Researcher: How does a nanobody grip a largely helical surface where acidic side chains lie beside hydrophobic ones? It has to cover the greasy parts without stranding charges away from water. The target is a DUF1048 domain-containing protein from Lactobacillales.

Target sequence: MKLYKLFGVTENWREEKKEYKAYLKRVDAMPDDYKFVFKEIQDYMWTFSDFTGQKILEALSDLLDMFEEGAANNVDVFTLTGDDVGEFADGIVREVASTWIEDRKSKMNKKIKKFREKQK

Starting nanobody: QWQLVESGGGLVQAGGSLRLSCTASGFTVSKATMAWYRQTAGNEREWVAFILRSGLLVYAKSVKGRFTISRDNAKNTVYLQMNSLKPEDTAVYYCATFYRDSSTGEQKFYWGQGTPVTVSS

Predicted starting complex, target first:
């Protein structure tokens, strides 16, 4: 499998790889409790990336910003996520999936509407 | 100076509705992840809802379907519409911001002062 298939087929794949490496360094630089919780959330969310990968990346980027800010201000990571980290992560994943499903439904309905208009 | 001012709390009967507002100054809400948290007496704060910078909305399971977070960028304000309120929703509600300026690297985390909500049976 060629690397650019994993990140899309664009001439920007080298820049995407560089950004991913920078992201990994940011994750590794967090305090141990934040790093552990973030990696668990990241692993959970990636199980859903086959259809929603770009939206998952956007959510993870926002979460990383939030985690870094919380860590810098000595906020307990479980204050950010609540005690049920799995429920926190699941809420994000389900919202990403719902948005993707609605988009796909809307596109299909537009095609069906055009088809019916042409049958007249 | 950055400031978050919550309003809209009060006393309401179970089954009722309230709309909380969180007005920001010193930064633009559309450039931040904004959140609502709540805290009951003797307990730690718990998240209720957040809106990511991307516009993605996430809700705690206990409030999903009853609460709606939204933002009005023109008023620099985030709302929490709370419907079908229950006594267990009684808490002080806090607005929070998680801001990062990608160009300067500036990062800010800030809680508002809170707005109390009491739901009577």
């Amino acid at each position: 499998m060629k690397l650019y298939k994993l990140f899309g087929v664009t001439e920007n794949w080298r820049e995407e790889k560089k950004e991913y490496k920078a992201y990994l360094k940011r994750v590794d630089a967090m305090p141990d409790d934040y790093k552990f919780v973030f990696k668990e959330i990241q692993d959970y969310m990636w199980t859903f990336s086959d259809f929603t990968g770009q939206k998952i990346l956007e959510a993870l980027s926002d979460l990383l910003d939030m985690f870094e800010e919380g860590a810098a201000n000595n906020v307990d990571v479980f204050t950010l996520t609540g005690d049920d980290v799995g429920e926190f992560a699941d809420g994000i994943v389900r919202e990403v999936a719902s948005t993707w499903i609605e988009d796909r439904k809307s596109k299909m309905n537009k095609k069906i509407k055009k088809f019916r208009e042409k049958q007249k | 100076q950055w400031q978050l001012v919550e309003s809209g709390g009060g006393l309401v009967q179970a089954g009722g509705s309230l709309r909380l507002s969180c007005t920001a100054s010193g930064f633009t809400v559309s450039k931040a992840t904004m959140a609502w948290y709540r805290q009951t007496a003797g307990n730690e704060r718990e998240w209720v809802a957040f809106i990511l910078r991307s516009g993605l909305l996430v809700y705690a399971k206990s409030v999903k379907g009853r609460f709606t977070i939204s933002r009005d960028n023109a008023k620099n304000t985030v709302y929490l519409q709370m419907n079908s309120l229950k006594p267990e929703d009684t808490a002080v509600y806090y607005c929070a911001t998680f801001y990062r300026d990608s160009s300067t690297g500036e990062q800010k985390f800030y809680w508002g002062q809170g707005t109390p909500v009491t739901v009577s049976s």

Modeller: The structures and binding outcomes here are all computed, not measured. Numbering is sequential along each chain, with no antibody scheme. Initially, the binder's CDR2 lies against target D62, D65 and the stretch from F88 to V96. CDR3 covers target M66, E68 and E69, while framework residues meet target T79 to T81.

Researcher: Taking that as the working design, does L57Y make a better or a worse binder?

Modeller: Neither; predicted binding stays comparable. Leucine and tyrosine at this CDR2 position both only graze target E95, so the ring gains nothing evident. The working design is unchanged.

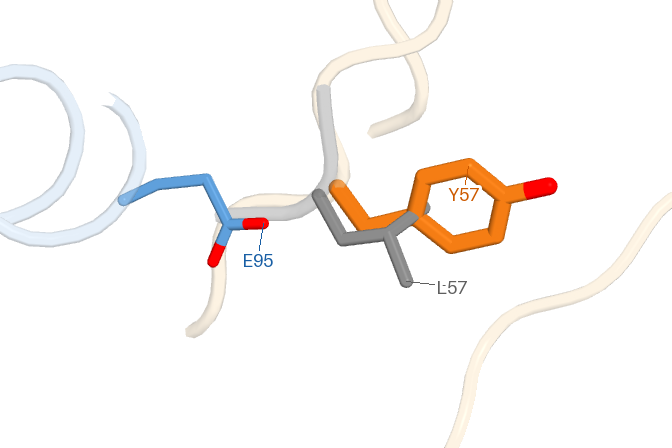
L57Y near target E95, with the old side chain gray, the new one orange and the target blue. These views use one predicted model apiece and draw its polar contacts as dashes; the text counts only contacts that most of the models share.

Researcher: Do F50V, R53N, S54Y and F98I together improve binding?

Modeller: No, predicted binding is far worse. In CDR2, F50 normally rests on target F88, R53 forms salt bridges with target D62 and D65, and S54 makes little contact. F98 in CDR3 covers target M66 and L80. The variant cannot be placed reliably. Lost aromatic packing and charge pairing are plausible causes, but no single mutation can be blamed.

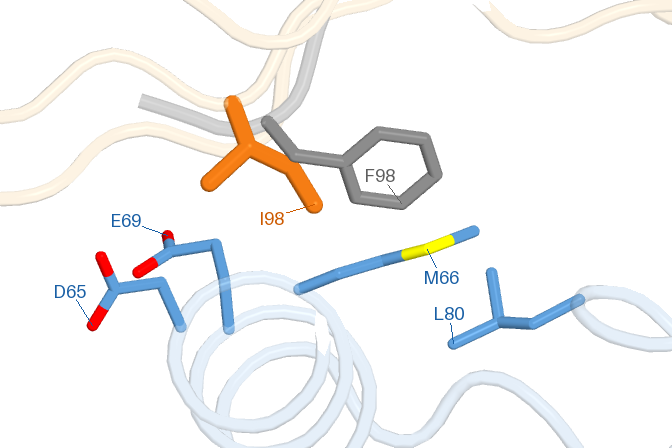
F98I with target D65, M66, E69 and L80.

Researcher: Does R100N help or hurt?

Modeller: Neither, as modelled. This CDR3 arginine pairs with target D65 and E68, whereas asparagine only brushes target E68 and E69. Arginine also sits near the target's positive R26, so repulsion may offset its salt bridges. R100 stays.

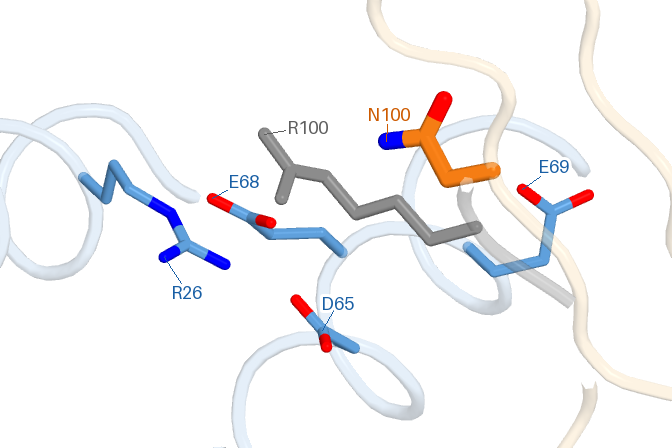
R100N with target R26, D65, E68 and E69.

Researcher: Does L52F make the binder less effective?

Modeller: No, it is predicted to be more effective. Leucine in this CDR2 position lies against target D62; phenylalanine keeps that contact and reaches target M66. The larger ring probably covers the methionine's nonpolar surface better. L52F enters the working design.

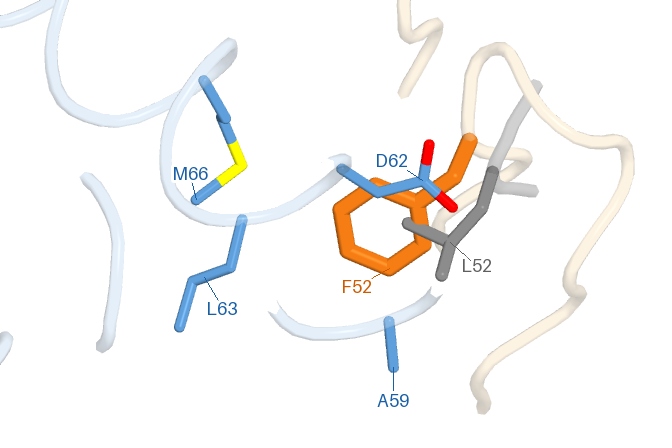
L52F with target A59, D62, L63 and M66.

Researcher: Before I order F52Y, does it hurt binding?

Modeller: Yes, predicted binding suffers. Tyrosine still meets target D62 and M66, though binder R100 loses its salt bridge to target D65. The added hydroxyl may be awkward to bury against this partly hydrophobic surface. F52 stays.

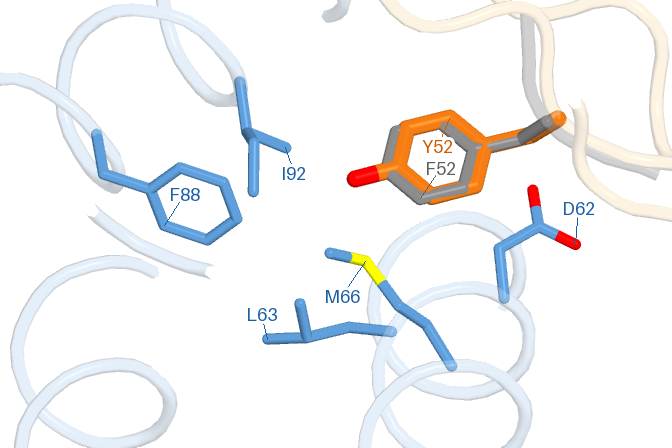
F52Y with target D62, L63, M66, F88 and I92.

Researcher: Does the K108Y design bind more tightly or more loosely than the working design?

Modeller: More tightly, in the prediction, so it is carried forward. Both side chains at this CDR3 position only skim target E69 and N73, which does not explain the gain. The effect may be indirect: binder T33 now meets target M66, and binder R53 pairs with target E69.

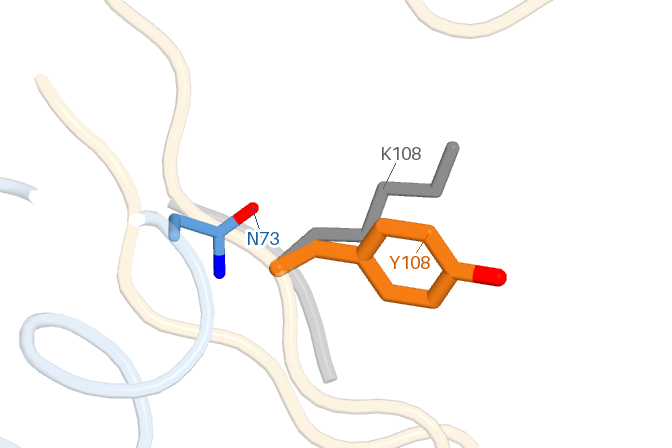
K108Y near target N73.

Researcher: Does Y108N make it a better or a worse binder?

Modeller: Neither; computed binding is comparable. Asparagine has the same marginal contact with target E69 and N73. That suggests the earlier gain owes more to removing lysine than to adding a ring. Y108 stays.

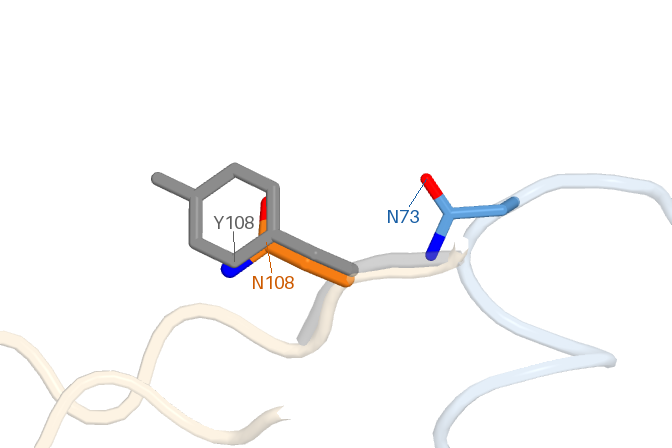
Y108N near target N73.

Researcher: Does F98N improve binding?

Modeller: No, it is predicted to bind far worse. The phenylalanine lies across target M66, E69 and L80, and with asparagine no dependable bound arrangement emerges. A small polar amide is probably a poor partner for methionine and leucine.

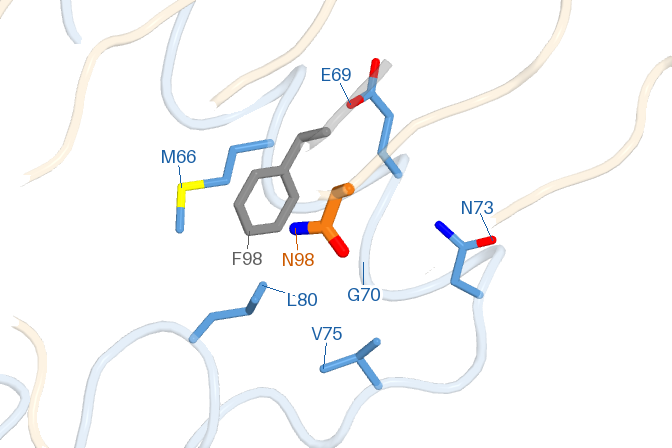
F98N with target M66, E69, G70 and L80.

Researcher: Does Y108H help or hurt?

Modeller: Neither, by prediction. Histidine also hardly reaches target E69 and N73. Tyrosine stays, though the position seems to accept quite different, largely uncharged side chains.

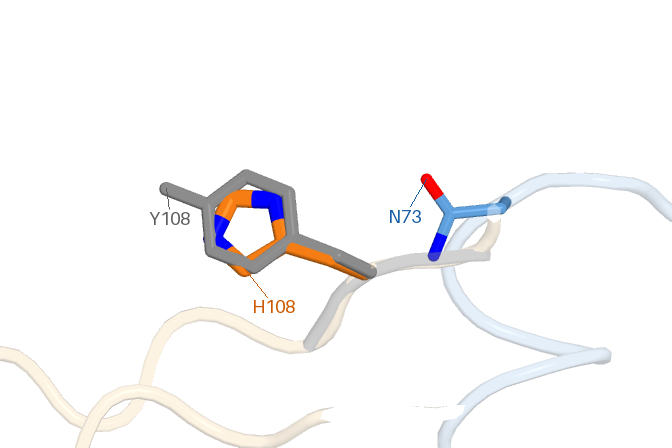
Y108H near target N73.

Researcher: Do L56Y, L57K, E106Y and Q107S together make the binder less effective?

Modeller: No, more effective, as modelled. In CDR2, Y56 keeps leucine's contacts with target A59, E95 and V96, adds E58 and T99, and hydrogen bonds to E58. The backbone of binder K57 hydrogen bonds to target E95. In CDR3, position 106 has no steady contact before or after, while S107 keeps target E69 and a backbone hydrogen bond to N73 but gives up E68 and A72. Y56 is a plausible contributor, but this design cannot separate the mutations. All four are kept.

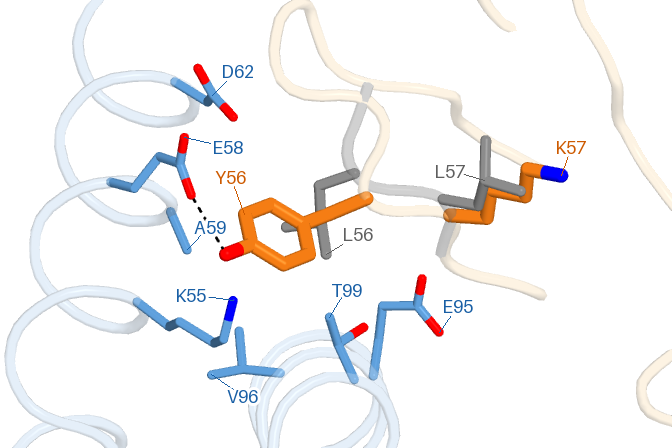
L56Y and L57K with target E58, A59, E95, V96 and T99.

Researcher: Before S107L goes on the order sheet, does it hurt binding?

Modeller: No, it is predicted to help. Leucine regains packing against target E68 and A72, retaining E69 and the backbone bond to N73. Its nonpolar bulk probably suits the alanine and the glutamates' carbon stems. L107 joins the working design.

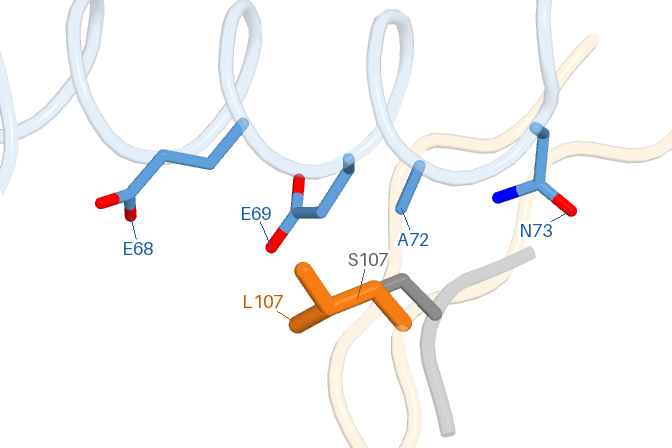
S107L with target E68, E69, A72 and N73.

Researcher: Does the F98K design bind more tightly or more loosely?

Modeller: Far more loosely, the prediction says. Phenylalanine now sits against target M66, E69, G70 and L80, while the lysine variant has no trustworthy placement. Despite the nearby glutamate, burying a charge on this hydrophobic patch is probably costly.

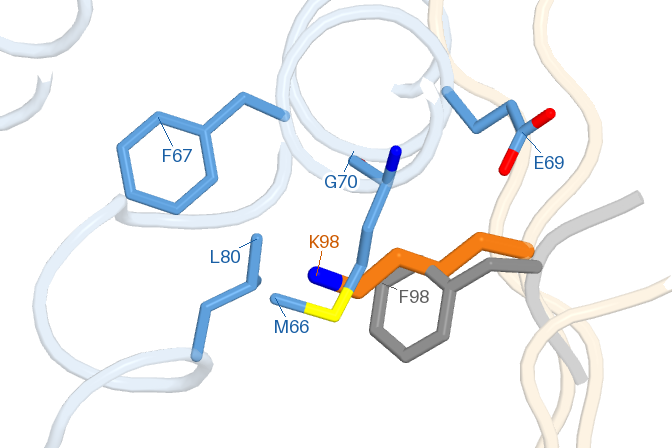
F98K laid onto the earlier design's pose, with target M66, E69, G70 and L80.

Researcher: Does Y99F give a better or a worse binder?

Modeller: Neither; expected binding is comparable. Either ring at this CDR3 position only grazes target E69, so the hydroxyl seems dispensable. Binder R100 loses some contact with target D65 but is also no longer close to target R26. Y99 stays.

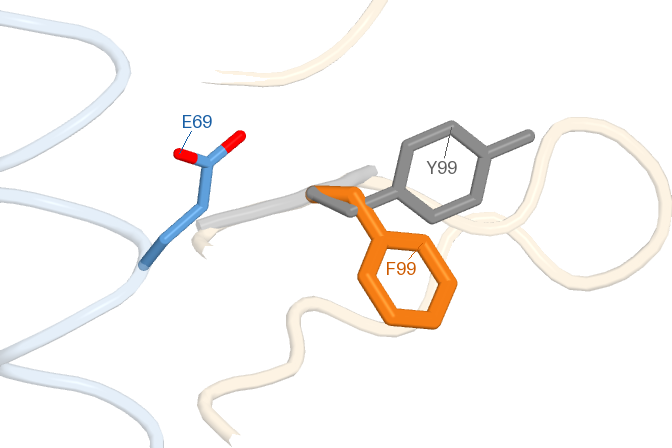
Y99F near target E69.

Researcher: Does Y99K make it bind better?

Modeller: No, modelled binding is far worse, and the complex becomes uncertain. Tyrosine's faint contact with target E69 cannot explain that. Since phenylalanine is tolerated, a ring here may support the shape of CDR3.

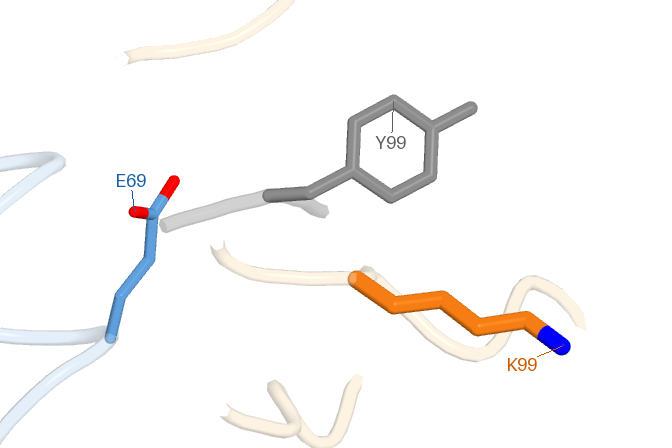
Y99K near target E69.

Researcher: Does R100K help or hurt?

Modeller: Neither, in the prediction. Arginine forms salt bridges with target D65, E68 and E69, near target R26; lysine has just a backbone hydrogen bond to E69. As with asparagine, losing those bridges seems to cost little overall. R100 stays.

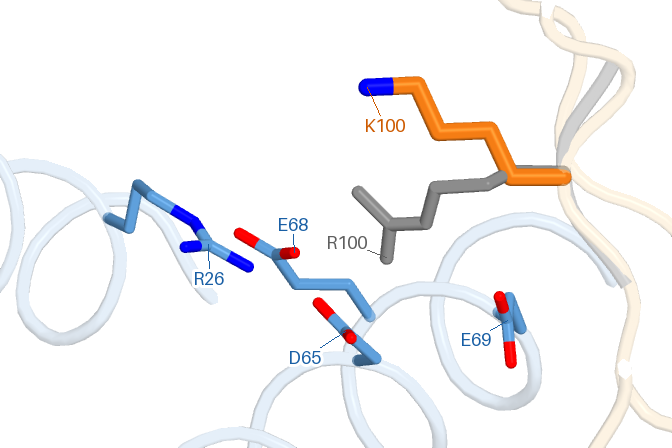
R100K with target R26, D65, E68 and E69.

Researcher: Does Y56T make the binder less effective?

Modeller: Yes, it is predicted to be less effective. Threonine retains only target E95, losing the hydrogen bond to E58 and packing against E58, A59, V96 and T99. Binder F50 and F52 also lose hydrophobic contacts. Threonine is probably too short to bridge these target helices, so Y56 stays.

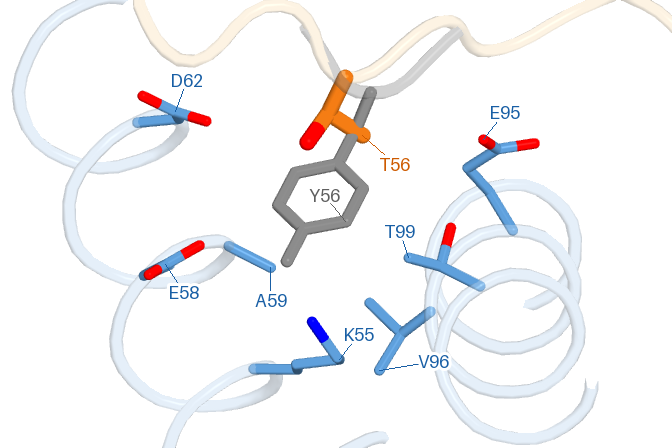
Y56T with target E58, A59, E95, V96 and T99.

Researcher: Before I order F98M, does it hurt binding?

Modeller: Yes, predicted binding suffers badly. The binder shifts, and methionine lies against target D65 instead of M66, E69, G70 and L80. Hydrophobicity alone seems insufficient; a flat, rigid ring may be what seats the binder here.

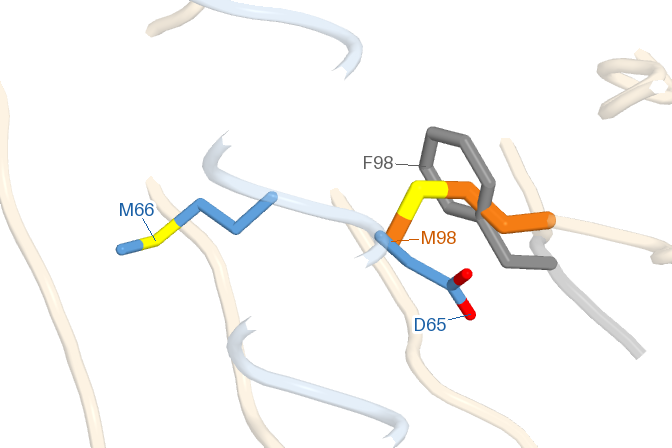
F98M, with the old binder laid onto the new pose, beside target D65 and M66.

Researcher: Which design is best overall?

Modeller: The one carrying L52F, L56Y, L57K, E106Y, Q107L and K108Y. It is predicted to bind far better than the start, with a confidently modelled interface.

Final sequence: QWQLVESGGGLVQAGGSLRLSCTASGFTVSKATMAWYRQTAGNEREWVAFIFRSGYKVYAKSVKGRFTISRDNAKNTVYLQMNSLKPEDTAVYYCATFYRDSSTGYLYFYWGQGTPVTVSS

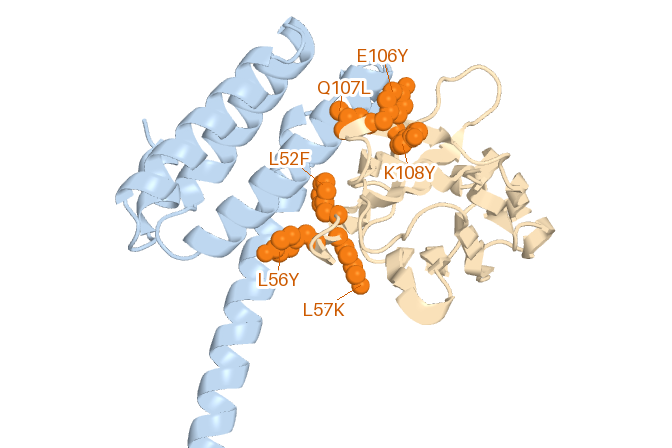
The final complex, with the target pale blue, the binder pale orange and side chains that differ from the start as orange spheres.

Researcher: What does this target want from a binder?

Modeller: The predictions favor aromatic packing around target M66, with phenylalanine at binder positions 98 and 52. They also favor tyrosine at 56, spanning target E58 to T99, and leucine at 107 against target E68 and A72. Binder W47 and F50 cover target F88, and binder R53 pairs with target D62 and D65, though no design isolates their contributions.

Binder position 99 appears to need a ring, 108 does better with tyrosine, asparagine or histidine than with lysine, and 100 tolerates losing its salt bridges. The predictions argue against replacing F98, adding a hydroxyl at 52 or shortening 56 to threonine. Acidic as this site is, they also disfavor lysine at 98 or 99.